# Substitutions in a minibinder against a Clostridium BclA C-terminal domain-containing protein

The target was a BclA C-terminal domain-containing protein from Clostridium.

Target sequence: MSSASLYSFTPPSTNITINETGFYRIYYTALTTSSNEITEVFIGGAPVPGSAQKSPGNNEVVGLVDAQVATAPAILKIRNVDTQNITIAPATTIPGTTTNTVTASVAILKIM

Starting binder sequence: SPPPVTMKGIARDSADATPEEIERAEREVDRLISEGRYRAAQEILANEPGMDLLQAARLQEALERQ

This is the structural model for those sequences.
């Protein structure tokens, strides 16, 4: 049983799945070369109320939302909901290594 | 350096991008990534609206590791 966490990633899918109902705080970032991005959080195919937000205009998407997951399992998506494109920035290789920096991350915290 | 991954934008309620069409495109991107066909996946993300930021970021990382 590998489900020790509240969410899972199951290749070949790139989906992140939330495995328990409850209330969650979701924080996400992505480094971009675009600006004025608008993103919205979708859980189980439905937009999370109050989650549409515009980036700060500094080549970065940042989002934070509290969301109810009423039905599990539910797939988490973060979608581009504006007419402008979002362009993901390339990673930087950490000097002296073959390791690249992370260009996007998501944190999911069950708050209830 | 690999070309950057671009996610095409579209208004949430656009008639040109039904939920079914978006889901089909997302599955195709996942399949192409699993097959190592990153350039083909990149083209879908650039041309199909409403795509997922996390999927785009994973594709960018895969392109950079080739």
């Amino acid at each position: 049983m590998s489900s020790a966490s509240l969410y899972s990633f199951t290749p070949p899918s790139t989906n992140i799945t939330i495995n328990e109902t409850g209330f969650y705080r979701i924080y996400y970032t992505a480094l971009t070369t675009s600006s004025n991005e608008i993103t919205e959080v979708f859980i189980g195919g439905a937009p999370v109320p109050g989650s549409a937000q515009k980036s700060p205009g500094n080549n970065e998407v940042v989002g934070l939302v509290d969301a109810q997951v009423a039905t599990a399992p539910a797939i988490l998506k973060i979608r581009n909901v504006d007419t402008q494109n979002i362009t993901i920035a390339p990673a930087t290789t950490i000097p002296g290594t073959t390791t690249n920096t992370v260009t996007a991350s998501v944190a999911i915290l069950k708050i209830m | 350096s690999p070309p950057p991954v671009t996610m095409k934008g579209i208004a949430r309620d656009s008639a040109d991008a039904t939920p079914e069409e978006i889901e089909r495109a997302e599955r195709e991107v996942d399949r192409l990534i699993s097959e190592g066909r990153y350039r083909a996946a990149q083209e879908i993300l650039a041309n199909e609206p409403g795509m997922d930021l996390l999927q785009a970021a994973r594709l960018q990382e895969a392109l950079e590791r080739q």

All structures and outcomes reported here were computed from predicted models of the binding interface, and none was measured.

## The N-terminal loop and helix 1

G9S, in the binder's N-terminal loop, left predicted affinity essentially unchanged. The glycine backbone had hydrogen-bonded to target N85. Serine instead bonded to the backbone of target D82 and T83 and lay against T83 and Q84, while binder I10 lost its backbone bond to D82. The gains and losses may have offset each other, and the starting sequence remained the working design.

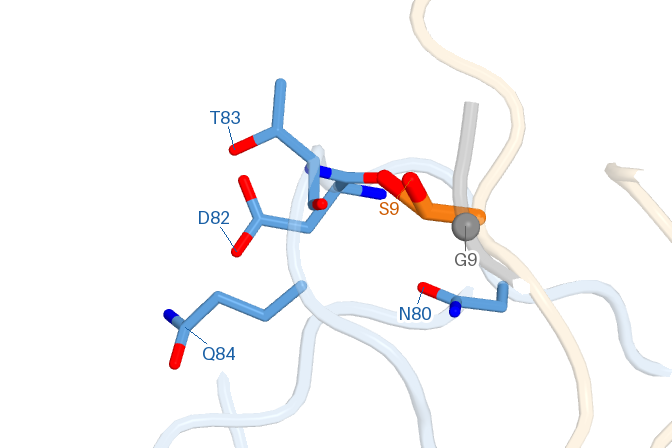
G9S near target N80, D82, T83 and Q84, with the old side chain in gray, the new one in orange and target residues in blue. Only one of the repeated predictions is pictured each time, with dashes for its possible hydrogen bonds; the text counts only contacts that most of the models share.

M7L, in the same loop, increased predicted affinity. Leucine preserved methionine's backbone hydrogen bonds to target N80 and I86 and its contact with I86, and it also packed against N80. Binder L53 meanwhile exchanged target Y28 for V61. A branched, less flexible hydrophobic side chain may have fitted this site more snugly. M7L entered the working design.

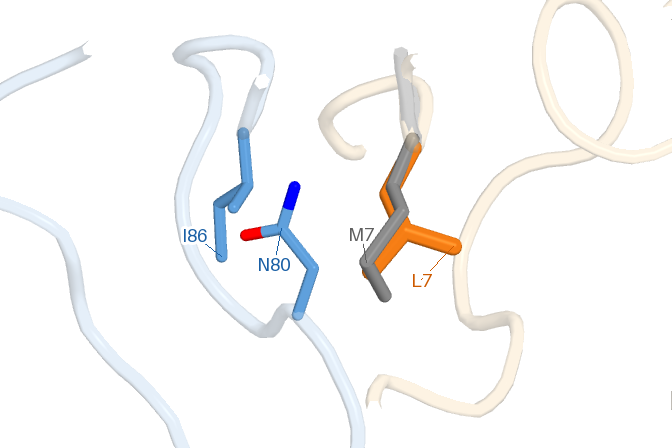
M7L beside target N80 and I86.

The neighboring substitution K8Q was computed to be unfavorable and was discarded. Both residues made the same backbone hydrogen bond to target N80, so the contacts did not explain the result. Loss of the positive charge was one possible cause.

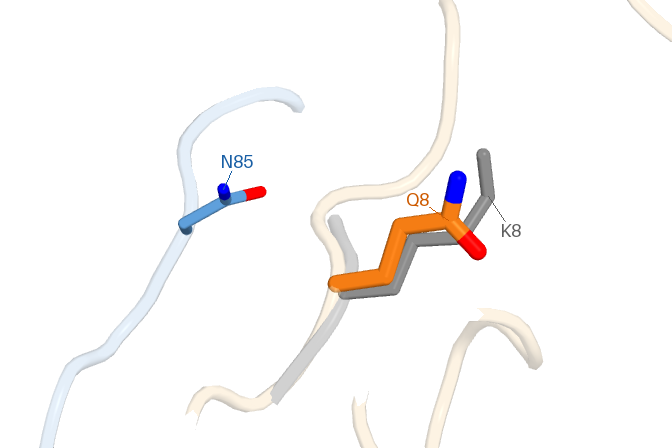
K8Q beside target N85.

With I10V, predicted affinity stayed about level. The smaller valine retained the backbone hydrogen bond to target D82 but gave up isoleucine's packing against D82 and T83, suggesting that this packing contributed little. The substitution was not kept.

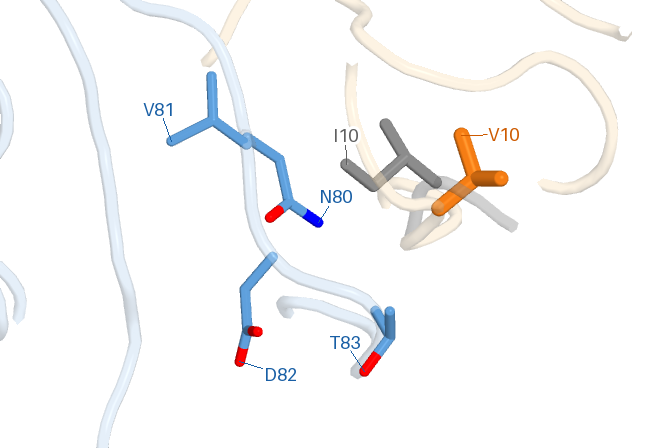
I10V near target N80, V81, D82 and T83.

I10N combined with S34A, in helix 1, gave higher predicted affinity. Like valine, asparagine kept only the backbone bond to target D82, while alanine rested on target P12 as serine had. Elsewhere, binder D30 gained a hydrogen bond to target S13, binder M51 formed a backbone bond with target N80, and binder I22 reached target R79. Asparagine plausibly suited the polar loop it faced, and alanine both the helix and the nonpolar proline ring, but their contributions could not be separated. Both were carried forward.

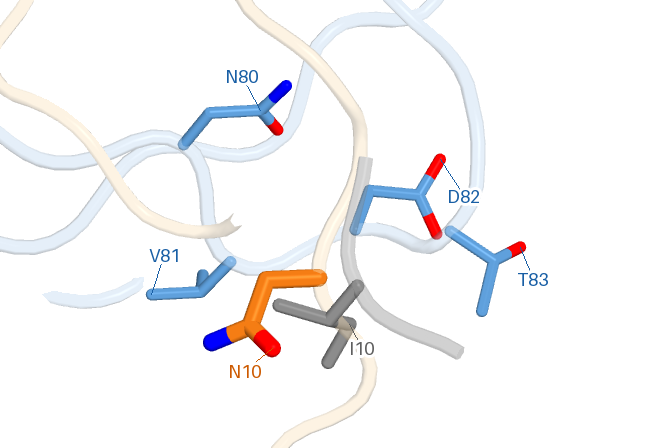
I10N near target N80, V81, D82 and T83.

## The helices and the loop before helix 3

Q60A, in helix 3, was computed to be neutral and was not adopted. Alanine still touched target I88, which suggested that glutamine's amide was dispensable there. Binder L7, I22 and M51 lost their respective contacts with target I86, R79 and N80, with no evident net cost.

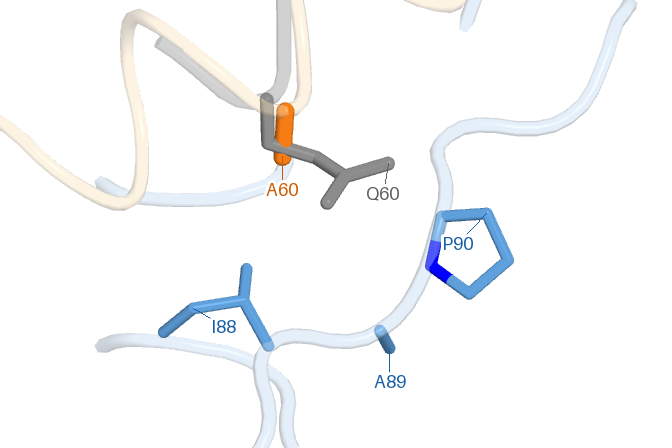
Q60A near target I88, A89 and P90.

Predicted affinity decreased with M51W, in the loop leading into helix 3. Methionine had made a backbone hydrogen bond with target N80, whereas tryptophan only grazed target I78, R79 and N80. Binder N10 picked up a backbone bond to N80, and binder R12 packed against target E40. The bulky indole may have disturbed the loop without finding a surface of its own to cover. M51 was retained.

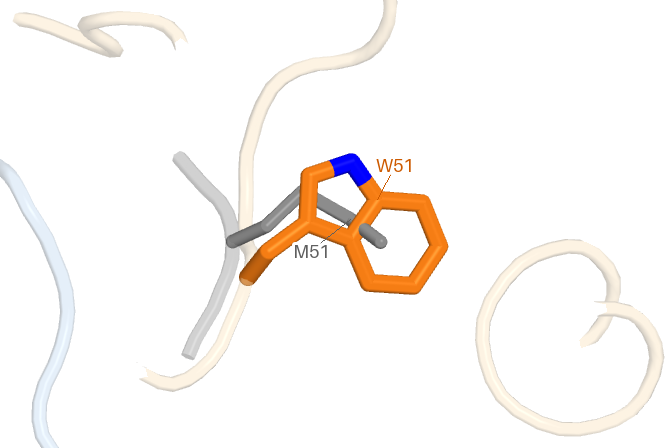
M51W, with no target residue close enough to be drawn.

The variant carrying T6R in the N-terminal loop and D30E in helix 1 ranked far worse. Threonine had packed against target N85, but arginine made only glancing contact with N85, I86 and T87. Glutamate maintained aspartate's hydrogen bonds to target T14 but lost the one to S13, and binder A34 came away from target P12. The longer side chains may have unsettled both patches, although neither could be blamed individually. Both were rejected.

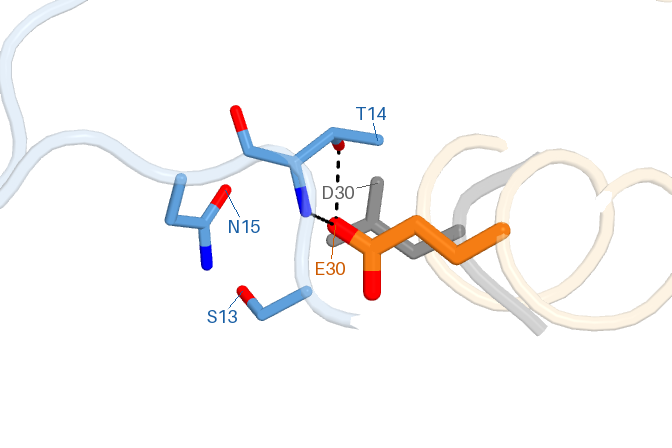
D30E beside target S13, T14 and N15.

D30S made no appreciable difference to predicted affinity. Serine kept a hydrogen bond to target T14 but lost aspartate's contacts with S13 and the T14 backbone. Binder R58 bonded to that backbone instead, possibly compensating. A negative charge thus appeared unnecessary at position 30, though the working design kept aspartate.

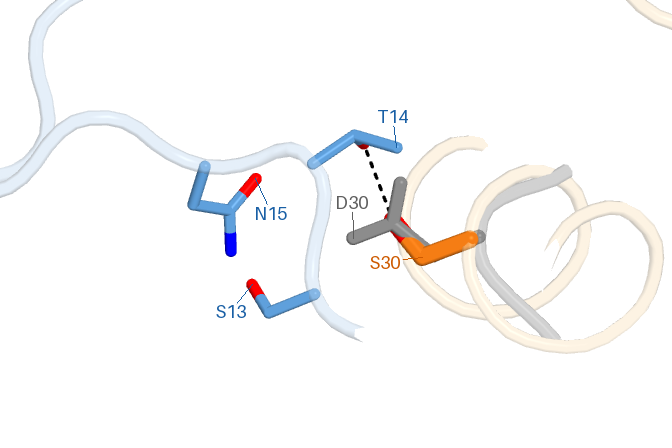
D30S beside target S13, T14 and N15.

A46S, in helix 2, was computed to be favorable. Neither alanine nor serine touched the target consistently. Binder N10 gained a backbone hydrogen bond with target N80, while binder K8 and G9 lost theirs to target N80 and N85. The effect was presumably indirect, and the contacts did not establish its cause. S46 joined the working design.

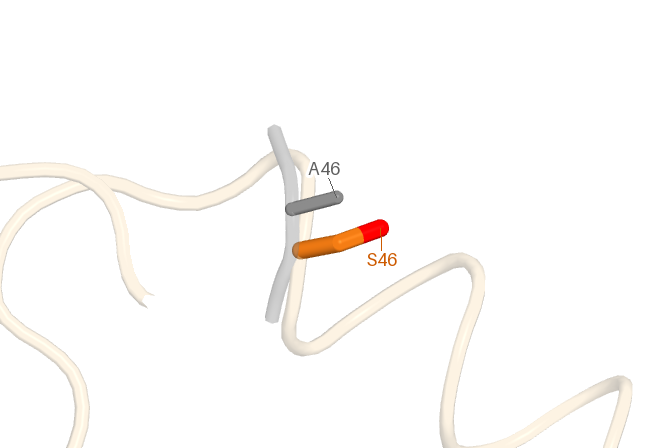
A46S, with no target residue near enough to be shown.

## Helix 3 and the surrounding contacts

R58L, in helix 3, lowered predicted affinity and was dropped. Leucine packed against target F9 and T14 just as arginine had, while binder I33 gained and binder D30 lost packing against T14. These small shifts did not clearly account for the decrease. Arginine's reach or charge may have mattered, since its guanidinium group can interact favorably with an aromatic ring such as that of F9.

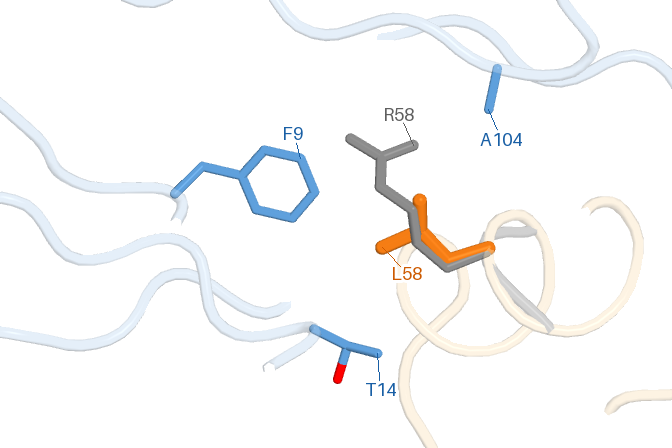
R58L near target F9, T14 and A104.

For A57L together with R58A, predicted affinity was much lower. Position 57 exchanged alanine's contact with target T103 for leucine's contacts with A30, I88 and A104. Alanine at 58 still touched target T14 but no longer reached F9. Binder V5, L53 and E64 also lost packing against target I88, A30 and A91, respectively, despite some new contacts elsewhere. Leucine may have crowded the helix out of position, and removing arginine may have cost something as it did in R58L. The two effects were not resolved, and neither substitution was kept.

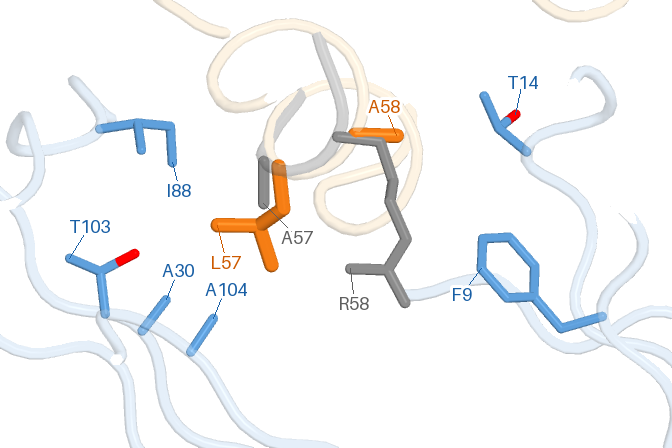
A57L and R58A near target F9, T14, A30, I88, T103 and A104.

L53N and E64T, at opposite ends of helix 3, together decreased predicted affinity sharply. Leucine had sat against target A30, V61 and I78 and made a backbone hydrogen bond with I78. Glutamate had contacted target P90 and A91 and bonded to the A91 backbone. The variant could not be placed reliably on the target, so its contacts were unknown. A polar amide in the hydrophobic site of L53 was a plausible cause, but E64T could also have contributed. The working design was unchanged.

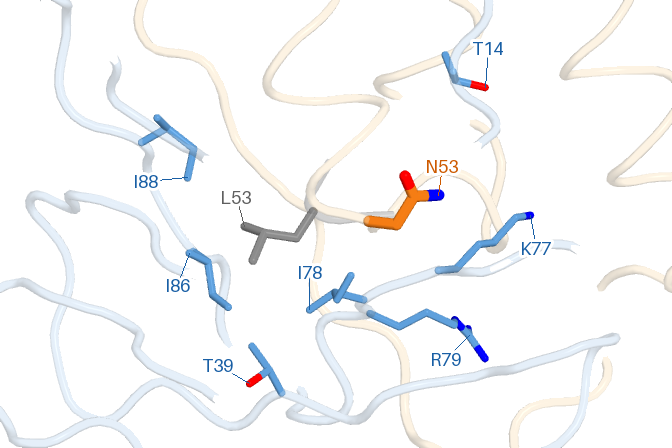
L53N, in an uncertain placement, near target T14, T39, K77, I78, R79, I86 and I88.

Predicted affinity was higher with Q55M, also in helix 3. Glutamine had both packed against and hydrogen-bonded to target T14. Methionine kept only the packing, and binder D30 ceased to pack against T14. Because threonine offers a methyl group as well as a hydroxyl, nonpolar contact may have been worth more here than a hydrogen bond competing with water. M55 was carried forward.

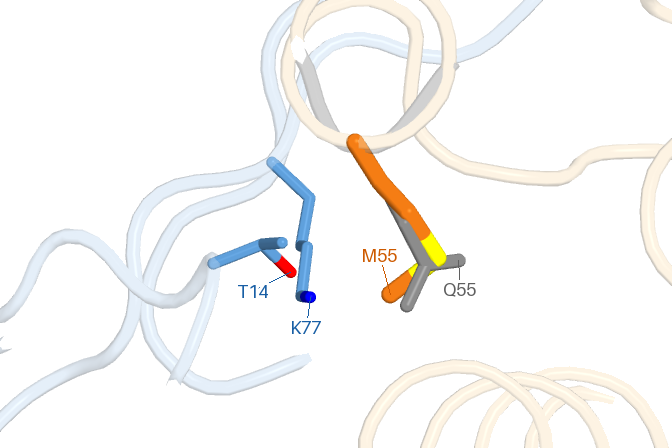
Q55M near target T14 and K77.

G9A in the N-terminal loop, paired with M55R, was computed to be strongly unfavorable. Glycine had only brushed the target in the working design, whereas alanine packed against target T83 and Q84 and made a backbone hydrogen bond to N85. Arginine replaced methionine's packing on target T14 with hydrogen bonds to T14 and N15. Binder E26 lost its packing against target K77 and its salt bridge to R79, and binder A11 left target D82. The earlier tolerance of serine at position 9 made arginine the likelier cause, perhaps through its positive charge near target K77, but it was not tested alone. Both substitutions were discarded.

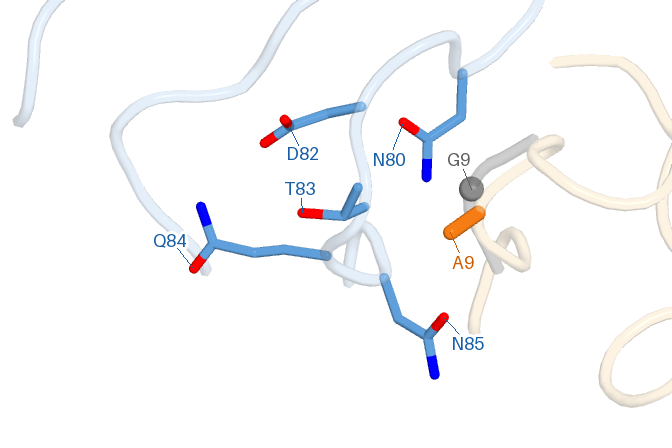
G9A near target N80, D82, T83, Q84 and N85.

E64N, near the end of helix 3, ranked about the same as the working design and was not adopted. Asparagine reproduced glutamate's packing against target P90 and A91 and its hydrogen bond to the A91 backbone, and binder Q60 gained contact with P90. A shorter, uncharged polar side chain appeared sufficient here.

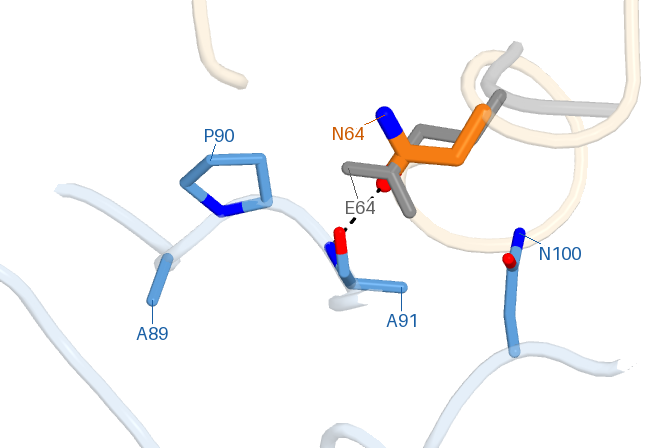
E64N near target A89, P90, A91 and N100.

## The resulting complex

The best design carried M7L, I10N, S34A, A46S and Q55M. Its predicted affinity was much higher than that of the starting binder, and its interface was modelled with confidence.

Final binder sequence: SPPPVTLKGNARDSADATPEEIERAEREVDRLIAEGRYRAAQEILSNEPGMDLLMAARLQEALERQ

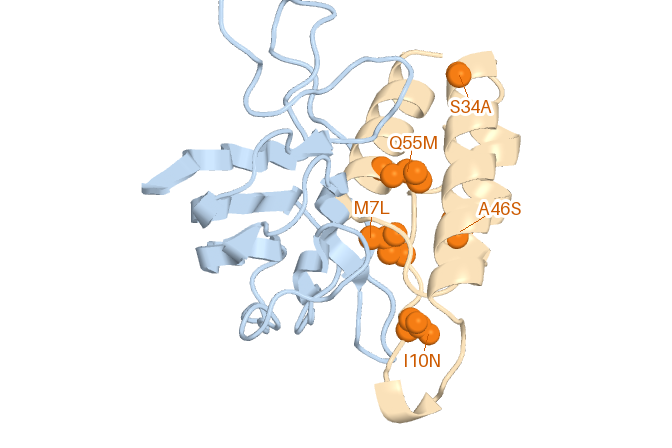
The whole final complex, with the target in pale blue, the binder in pale orange and the side chains that differ from the start as orange spheres.

## What the target wants from a binder

The predictions favored a binder loop that made backbone hydrogen bonds to target N80, I86 and I88, with leucine preferred over methionine at binder position 7. Position 10 did not appear to need a large hydrophobic side chain. Helix 3 supplied the main nonpolar contacts: binder L53 and L54 covered target A30, V61, I78 and V106, and the small A56 and A57 met target I88 and T103.

Around target F9 and P12–T14, the predictions favored methionine at binder position 55 and arginine at 58, with aspartate or serine at 30. Alanine at 34 was favorable in combination with N10, and serine at 46 helped without steady target contact. Binder positions 60 and 64 tolerated shorter side chains. Salt bridges from binder E26 to target K77 and R79, and from binder R12 to target E40, were present in both the starting and final models, although neither binder residue was substituted.

The predictions argued against replacing binder K8 with glutamine, M51 with tryptophan or R58 with leucine. On the weaker evidence of paired substitutions, they also discouraged a polar residue at 53, arginine at 55, a bulky residue at 57, and longer side chains at 6 and 30 together.